Tuning a nanobody against a DUF2750 protein

The target is a DUF2750 domain-containing protein from Pseudomonadota: MSNSGKQAHDFYADVISHNKVWTIKGKNGDIIFVSSIGTKIQPFWSKLTRVQKIIKSTPEYSNFEPVEVPWNEFEYELAPKLKEKNIYVGVNWSGKNLTGFDMPAFQLIEIVKSNKEAALTHHSSGTPNGAP

The starting nanobody, numbered sequentially along its chain, is: QVQLVESGGGLVRPGGSLRLSCAASGSISRIYEMGWYRQAPGKQRELVARIEDDGSTDYADSVKGRFTISRDNAKNAVYLQMNSLKPEDTAVYYCNALIGENAFYEYWGQGTQVTVSS

In silico complex, binder last:
């Protein structure tokens, strides 16, 4: 599994467990990155410590602050706005080059939902059914 | 520190024209993108038009051929020429910009009302 694939897998698992993500903001609001091919991206992380590491290790970003976003807020408020603006979501960007997967916000939501359903199906197969 | 100020809204009859203006003021670095969004009562905000620093434009299907976005980089301003206005164009129009250097901040104006009515 590539490093980006591992970081994405950890993202999905952490979101299922803790129902929150983090992004970064400057004093004037949200921070949007633009890739070399013109893709607009807002990065998100699945743990506060990941964001703190990026801010500490990247001098250009030392003035940014971590911002916690509950997952239900991401799903129902933020993702529609990102889609309207054609902004992709960066997923657990890491390392000195801030590498990682970028995807549409609703694709991320569907992956998390699918992984959550798979986990519940596995768990439910060991649980008696028929309770009221 | 950065402010977007819109002007040019108003009341106009169907078939008429309006020109919206928006200027960015304050500590302005690179303006990657400027644009216009609109929101009618009870509806979600939608893109109307946007223009990037290389001159590339994007328009909502509902306004293509009637609206023209343009940009004056020297004045840090964006304009929306709205022709052949229809009652369906009635909305609050919001200026939007991405401004920064390596990372970009998103800014919104306060909005200007456009009303198309006979």
């Amino acid at each position: 599994m590539s490093n980006s694939g591992k970081q994405a897998h950890d993202f999905y698992a952490d979101v299922i467990s803790h129902n929150k993500v983090w992004t970064i903001k400057g004093k004037n609001g949200d921070i949007i990155f633009v890739s070399s091919i013109g893709t607009k991206i807002q990065p998100f992380w699945s743990k506060l410590t990941r964001v703190q590491k990026i801010i500490k290790s990247t001098p250009e970003y030392s003035n940014f602050e971590p911002v916690e976003v509950p997952w239900n807020e991401f799903e129902y408020e933020l993702a529609p706005k990102l889609k309207e603006k054609n902004i992709y979501v960066g997923v657990n960007w890491s390392g000195k080059n801030l590498t990682g997967f970028d995807m549409p916000a609703f694709q991320l939501i569907e992956i998390v939902k699918s992984n959550k359903e798979a986990a519940l199906t596995h768990h439910s197969s060991g649980t008696p059914n028929g309770a009221p | 520190q950065v402010q977007l100020v819109e002007s040019g809204g108003g009341l106009v009859r169907p078939g008429g024209s309006l020109r919206l203006s928006c200027a960015a003021s304050g500590s302005i670095s690179r303006i990657y993108e400027m644009g216009w969004y609109r929101q009618a009562p009870g509806k979600q905000r939608e893109l109307v038009a946007r223009i990037e620093d290389d001159g590339s434009t994007d328009y909502a299907d509902s306004v293509k051929g009637r609206f023209t976005i343009s940009r004056d980089n020297a004045k840090n301003a964006v304009y929306l020429q709205m022709n052949s206005l229809k009652p369906e164009d009635t909305a609050v129009y919001y200026c939007n910009a991405l401004i920064g250097e390596n990372a970009f901040y998103e800014y919104w104006g306060q909005g200007t009302q456009v009303t198309v009515s006979s």

Every structure and binding outcome here is computed, not measured.

Problem: What does the mutation A103E, in the binder's CDR3, do to the starting design?

Solution: It is predicted to leave binding about the same, so the start remains the reference. Neither design docks reliably, leaving no contacts to interpret.

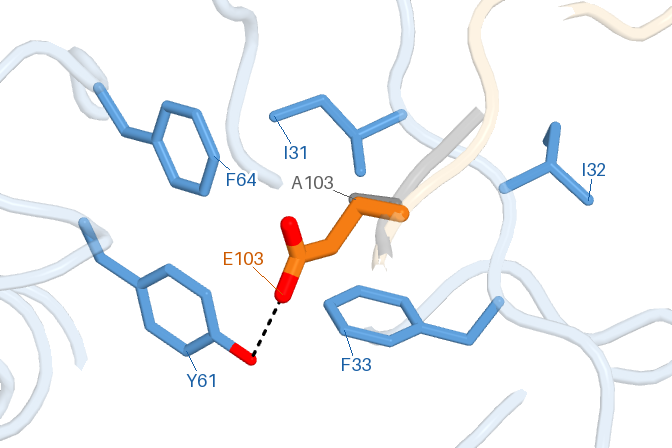
A103E with target I31, I32, F33, Y61 and F64; close-ups show the old side chain gray, the new one orange and target residues blue. Only one of the repeated predictions is pictured each time, with dashes for its possible hydrogen bonds; a bond that most other predictions lack is treated as absent in the text.

Problem: How does Y32S, in CDR1, fare?

Solution: This candidate is predicted to impair binding and is dropped. It removes an aromatic ring, but with both placements uncertain, contacts cannot explain the loss.

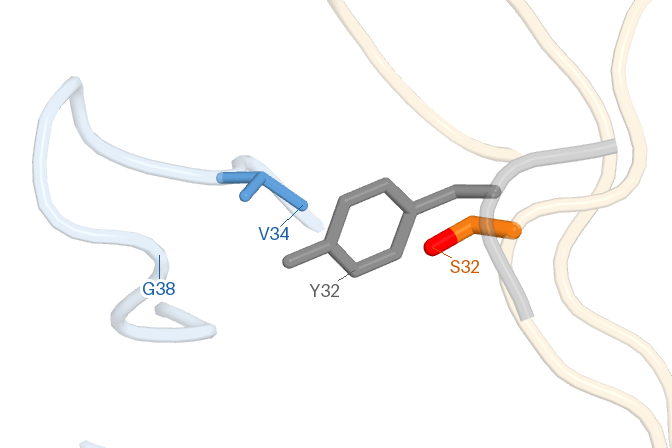
Y32S with target V34 and G38.

Problem: What follows from Y105K in CDR3?

Solution: The mutation is predicted to impair binding and is discarded. A flexible, positive side chain replaces a ring, but again neither model is dependable enough to supply a reason.

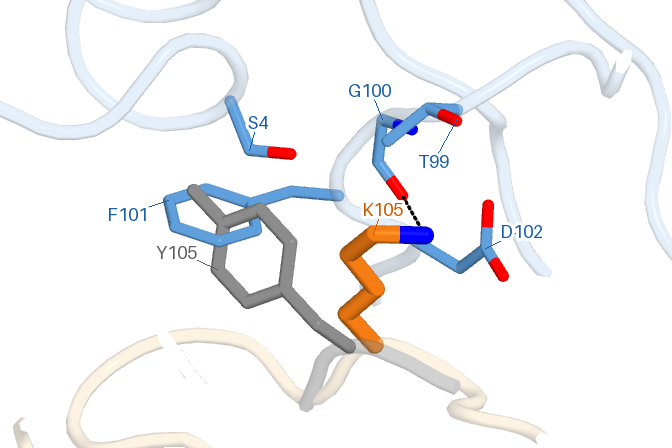
Y105K, with the old binder laid onto the new pose, and target S4, T99, G100, F101 and D102.

Problem: What does shortening an acid in CDR3, E106D, achieve?

Solution: It is predicted to improve binding and becomes the reference. The nanobody now docks convincingly. D106 forms a salt bridge with target K85 and a backbone-to-backbone hydrogen bond with target D30, resting against that residue despite their like charges. The shorter acid may fit this spot better, though the uncertain earlier placement prevents a direct comparison.

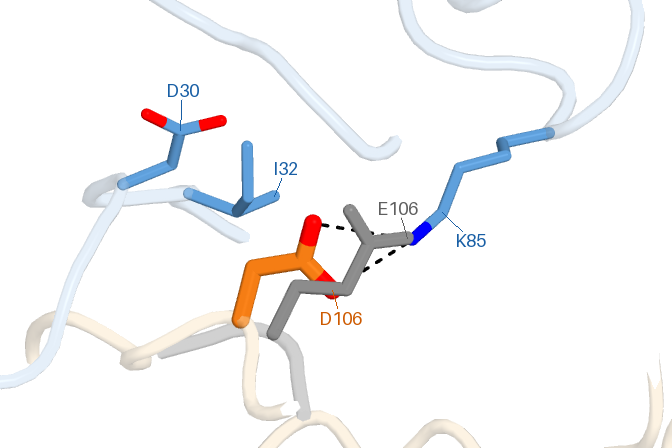
E106D with target D30, I32 and K85.

Problem: With D106 in place, what does Y32W in CDR1 do?

Solution: It is predicted to impair binding severely and is rejected. Binder Y32 lies against target V34 and K40, whereas the tryptophan candidate has no dependable placement. The double ring may be too bulky here.

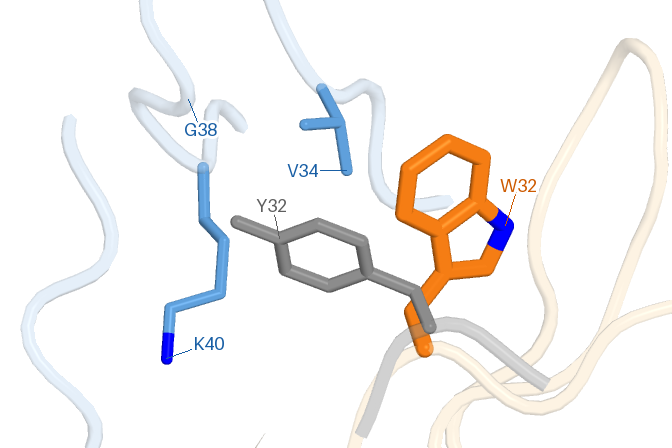
Y32W with target V34, G38 and K40.

Problem: What happens when Y105F removes a hydroxyl from CDR3?

Solution: This change is predicted to impair binding sharply, so tyrosine stays. Y105 nestles against target G26, N28, I31 and F64, while with phenylalanine the docking becomes uncertain. The hydroxyl seems to matter, although these contacts do not show why.

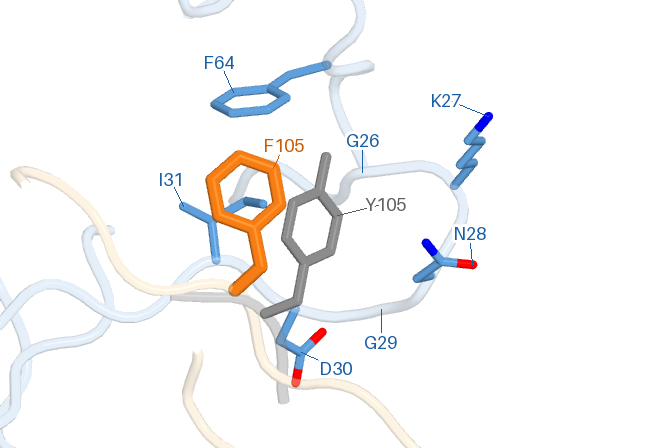
Y105F with target G26, K27, N28, G29, D30, I31 and F64.

Problem: How does the CDR3 mutation A103Y compare with the reference?

Solution: It is predicted to improve binding greatly, and the new reference carries both D106 and Y103. Alanine reaches only target F33, but tyrosine also meets I31, Y61 and F64. Its broad ring probably covers a hydrophobic, aromatic patch that a methyl group leaves mostly exposed. Binder Y105 also gains a hydrogen bond to the backbone of target K27.

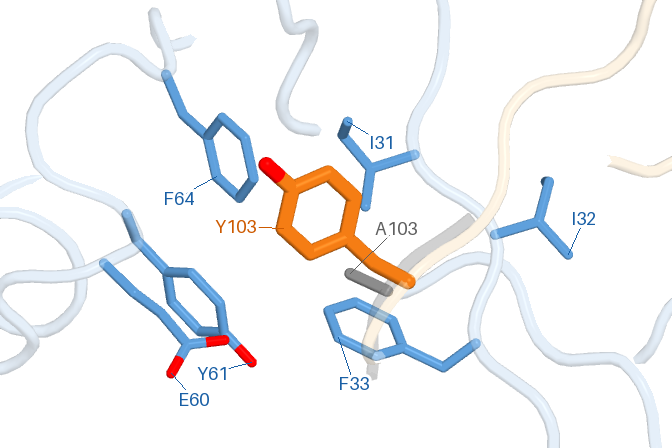
A103Y with target I31, I32, F33, E60, Y61 and F64.

Problem: What is the effect of Y32H in CDR1?

Solution: Predicted binding is essentially unchanged, so the reference stands. Histidine keeps tyrosine's contact with target V34 and K40 but loses its hydrogen bond to the target G38 backbone, while binder F104 gains contact with target I32. Alongside the serine and tryptophan results, this suggests that a single ring matters more than that bond.

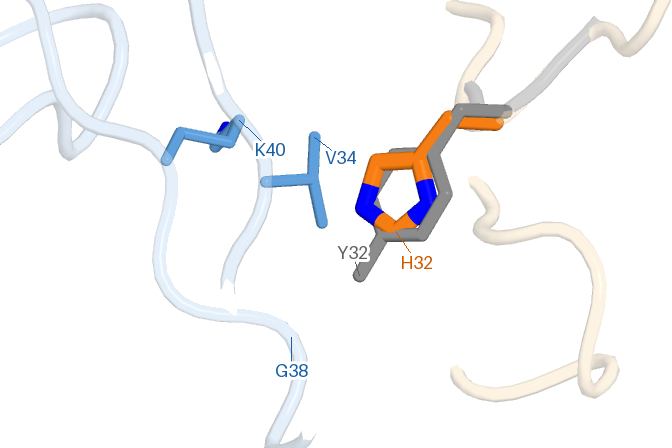
Y32H with target V34, G38 and K40.

Problem: What does lengthening an acid in CDR2, D58E, do?

Solution: It is predicted to make little difference to binding and is not kept. Neither acid touches the target consistently, which probably explains the indifference.

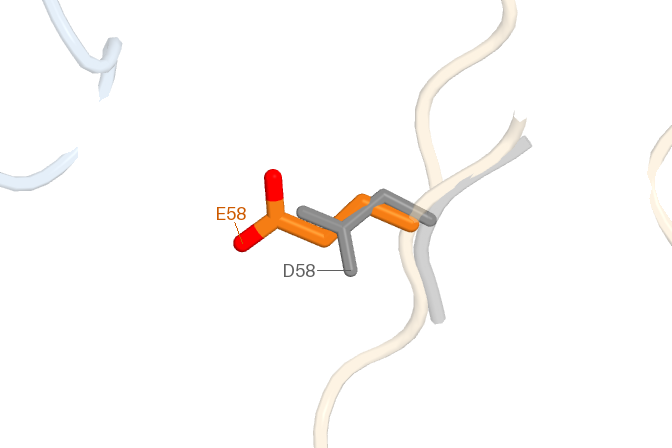
D58E, with no target residue close enough to be drawn.

Problem: How does F104H, in CDR3, turn out?

Solution: The candidate is predicted to impair binding and is set aside. Both residues pair their backbone with that of target I32 and lean on target V34. Histidine even adds a hydrogen bond to the I32 backbone. Its smaller, polar ring probably suits the nonpolar valine less well, so an extra bond need not be a net gain.

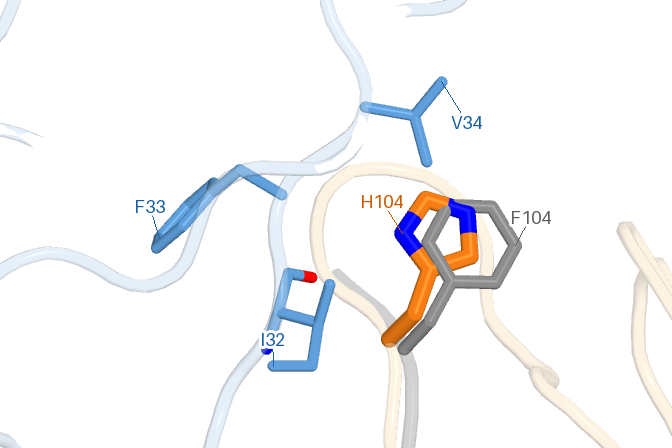
F104H with target I32, F33 and V34.

Problem: What comes of Y105S in CDR3?

Solution: Serine is predicted to impair binding heavily and is not adopted. Y105 spreads across target G26, N28, G29 and I31 and hydrogen-bonds to the K27 backbone. Serine only grazes target D30 and I31, suggesting that a hydroxyl achieves little without the ring's reach and surface.

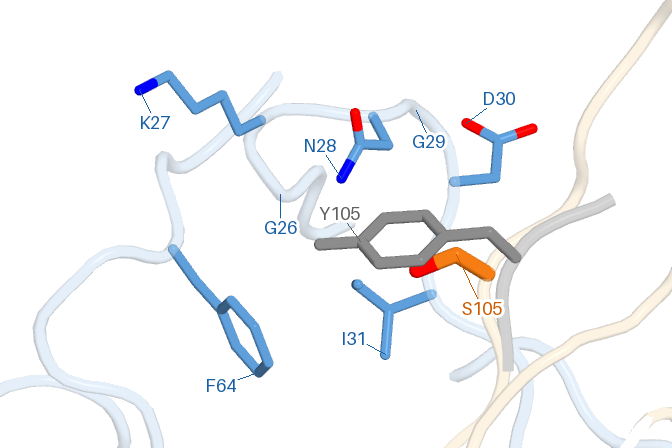
Y105S with target G26, K27, N28, G29, D30, I31 and F64.

Problem: And what of glutamine at that position, Y105Q?

Solution: It too is predicted to impair binding strongly and is dropped. Glutamine still meets target N28 and I31, but loses G26 and hydrogen-bonds to the backbone of G29 instead of K27. Binder N102 gains contact with target E60. These new interactions apparently cannot replace a flat ring lying along the loop.

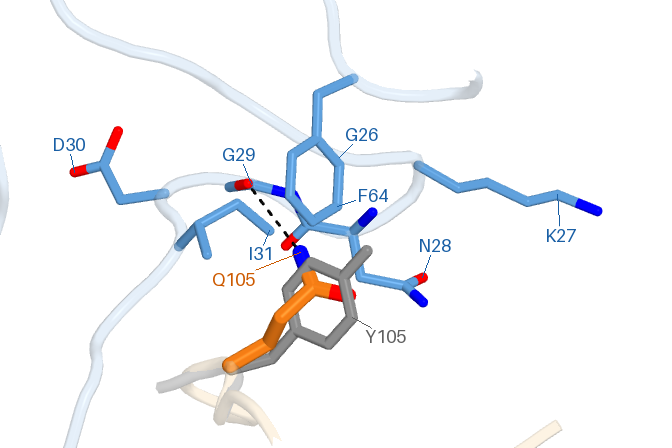
Y105Q with target G26, K27, N28, G29, D30, I31 and F64.

Problem: How does histidine fare there, in Y105H?

Solution: The mutation is predicted to impair binding markedly, so Y105 remains. Histidine retains contact with target N28, G29 and I31 but loses G26 and the bond to K27. Taken together, the substitutions suggest that this site needs both tyrosine's full ring and its hydroxyl.

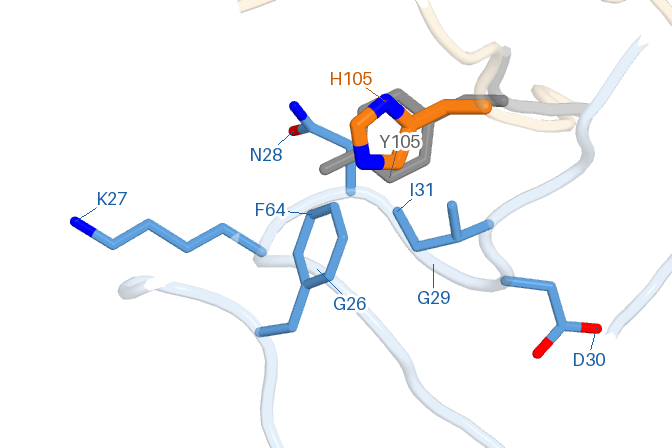
Y105H with target G26, K27, N28, G29, D30, I31 and F64.

Problem: What does Y103K, in CDR3, do to the reference?

Solution: Lysine is predicted to impair binding severely and is rejected. Tyrosine's contacts with target I31, F33, Y61 and F64 give way to an uncertain placement. A charged, flexible chain is probably a poor partner for this hydrophobic patch.

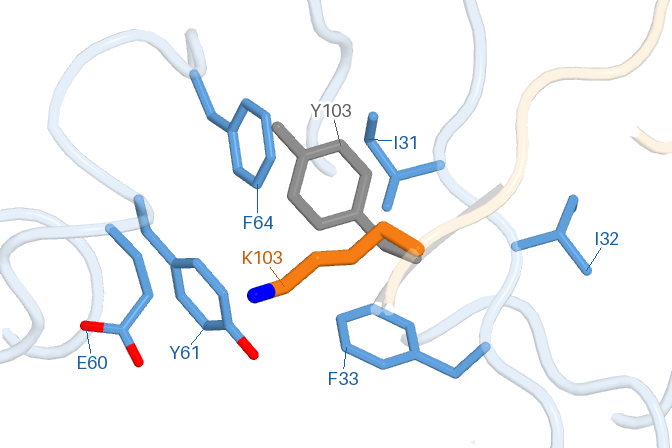
Y103K with target I31, I32, F33, E60, Y61 and F64.

Problem: What results from Y107Q in CDR3?

Solution: This candidate is predicted to impair binding greatly and is discarded. Y107 both rests against target N28 and hydrogen-bonds to it, while the glutamine candidate does not dock reliably. Glutamine can form hydrogen bonds too, so the ring's shape and rigidity may be what is missing.

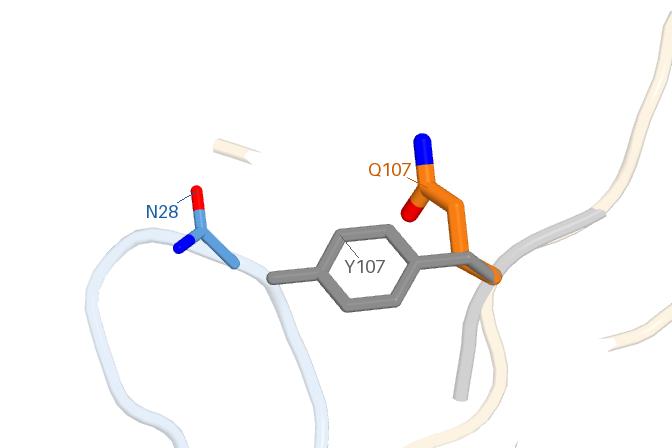
Y107Q, with the variant laid onto the earlier design's pose, and target N28.

Problem: How does the CDR3 mutation D106V perform?

Solution: It is predicted to impair binding sharply, so aspartate stays. The salt bridge to target K85 disappears, and valine merely brushes target I32 and K85. Binder N96 also loses its hydrogen bond to K85. Since glutamate also trails aspartate, the site seems to need both negative charge and short length.

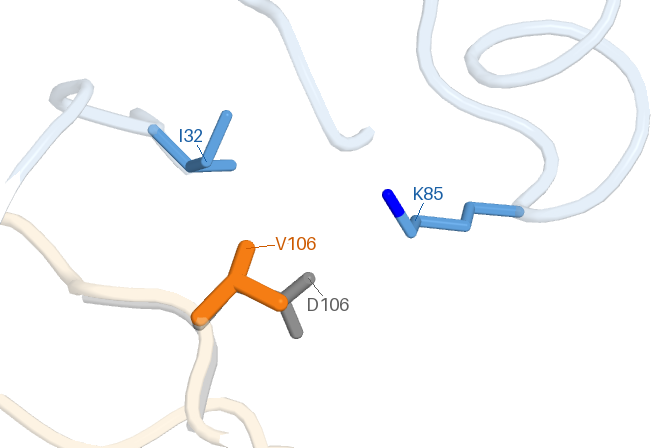
D106V with target I32 and K85.

Problem: What happens with R50K in CDR2?

Solution: Lysine is predicted to impair binding and is not kept. Both residues sit near the like charge of target K40, but only arginine hydrogen-bonds to the target E84 backbone. Binder Y32 also loses contact with K40. Arginine's longer reach and forked tip may provide a bond that offsets the repulsion.

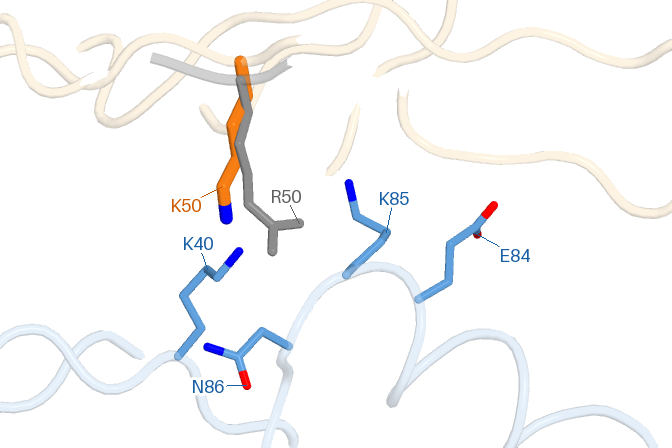
R50K with target K40, E84, K85 and N86.

The best design overall carries E106D and A103Y, has a confidently modelled interface, and is predicted to bind far better than the start: QVQLVESGGGLVRPGGSLRLSCAASGSISRIYEMGWYRQAPGKQRELVARIEDDGSTDYADSVKGRFTISRDNAKNAVYLQMNSLKPEDTAVYYCNALIGENYFYDYWGQGTQVTVSS

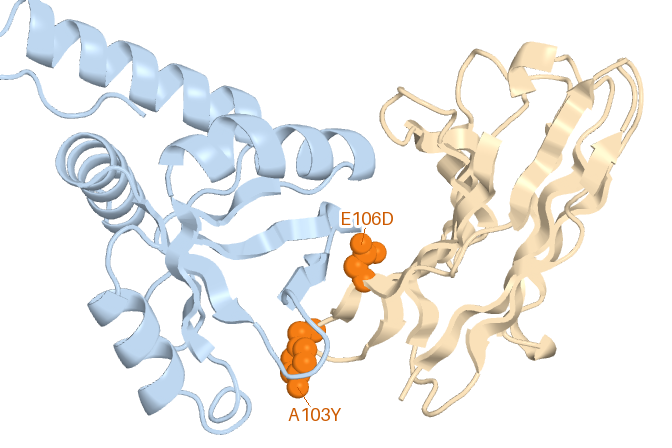
The final complex, with the target pale blue, the binder pale orange and side chains that differ from the start as orange spheres.

The predictions favor an interface carried mainly by CDR3. They call for tyrosine at binder position 103, against target I31, F33, Y61 and F64, and phenylalanine at 104, beside target V34 with its backbone paired to I32. Tyrosine is preferred at 105, along the target loop from G26 to G29, and at 107, against target N28. Between them, position 106 needs a short acid for target K85.

Outside CDR3, the models favor a single ring, tyrosine or histidine, at 32 against target V34 and K40, and arginine at 50 to reach the target E84 backbone. Binder E33 forms a salt bridge with target K40, and framework Y37 and W108 lie against target K85, though these positions are untested.

The predictions argue against lysine at 103 or 50, histidine at 104, serine or tryptophan at 32, valine or the longer glutamate at 106, and glutamine at 107. At 105 they disfavor every replacement tried, even phenylalanine.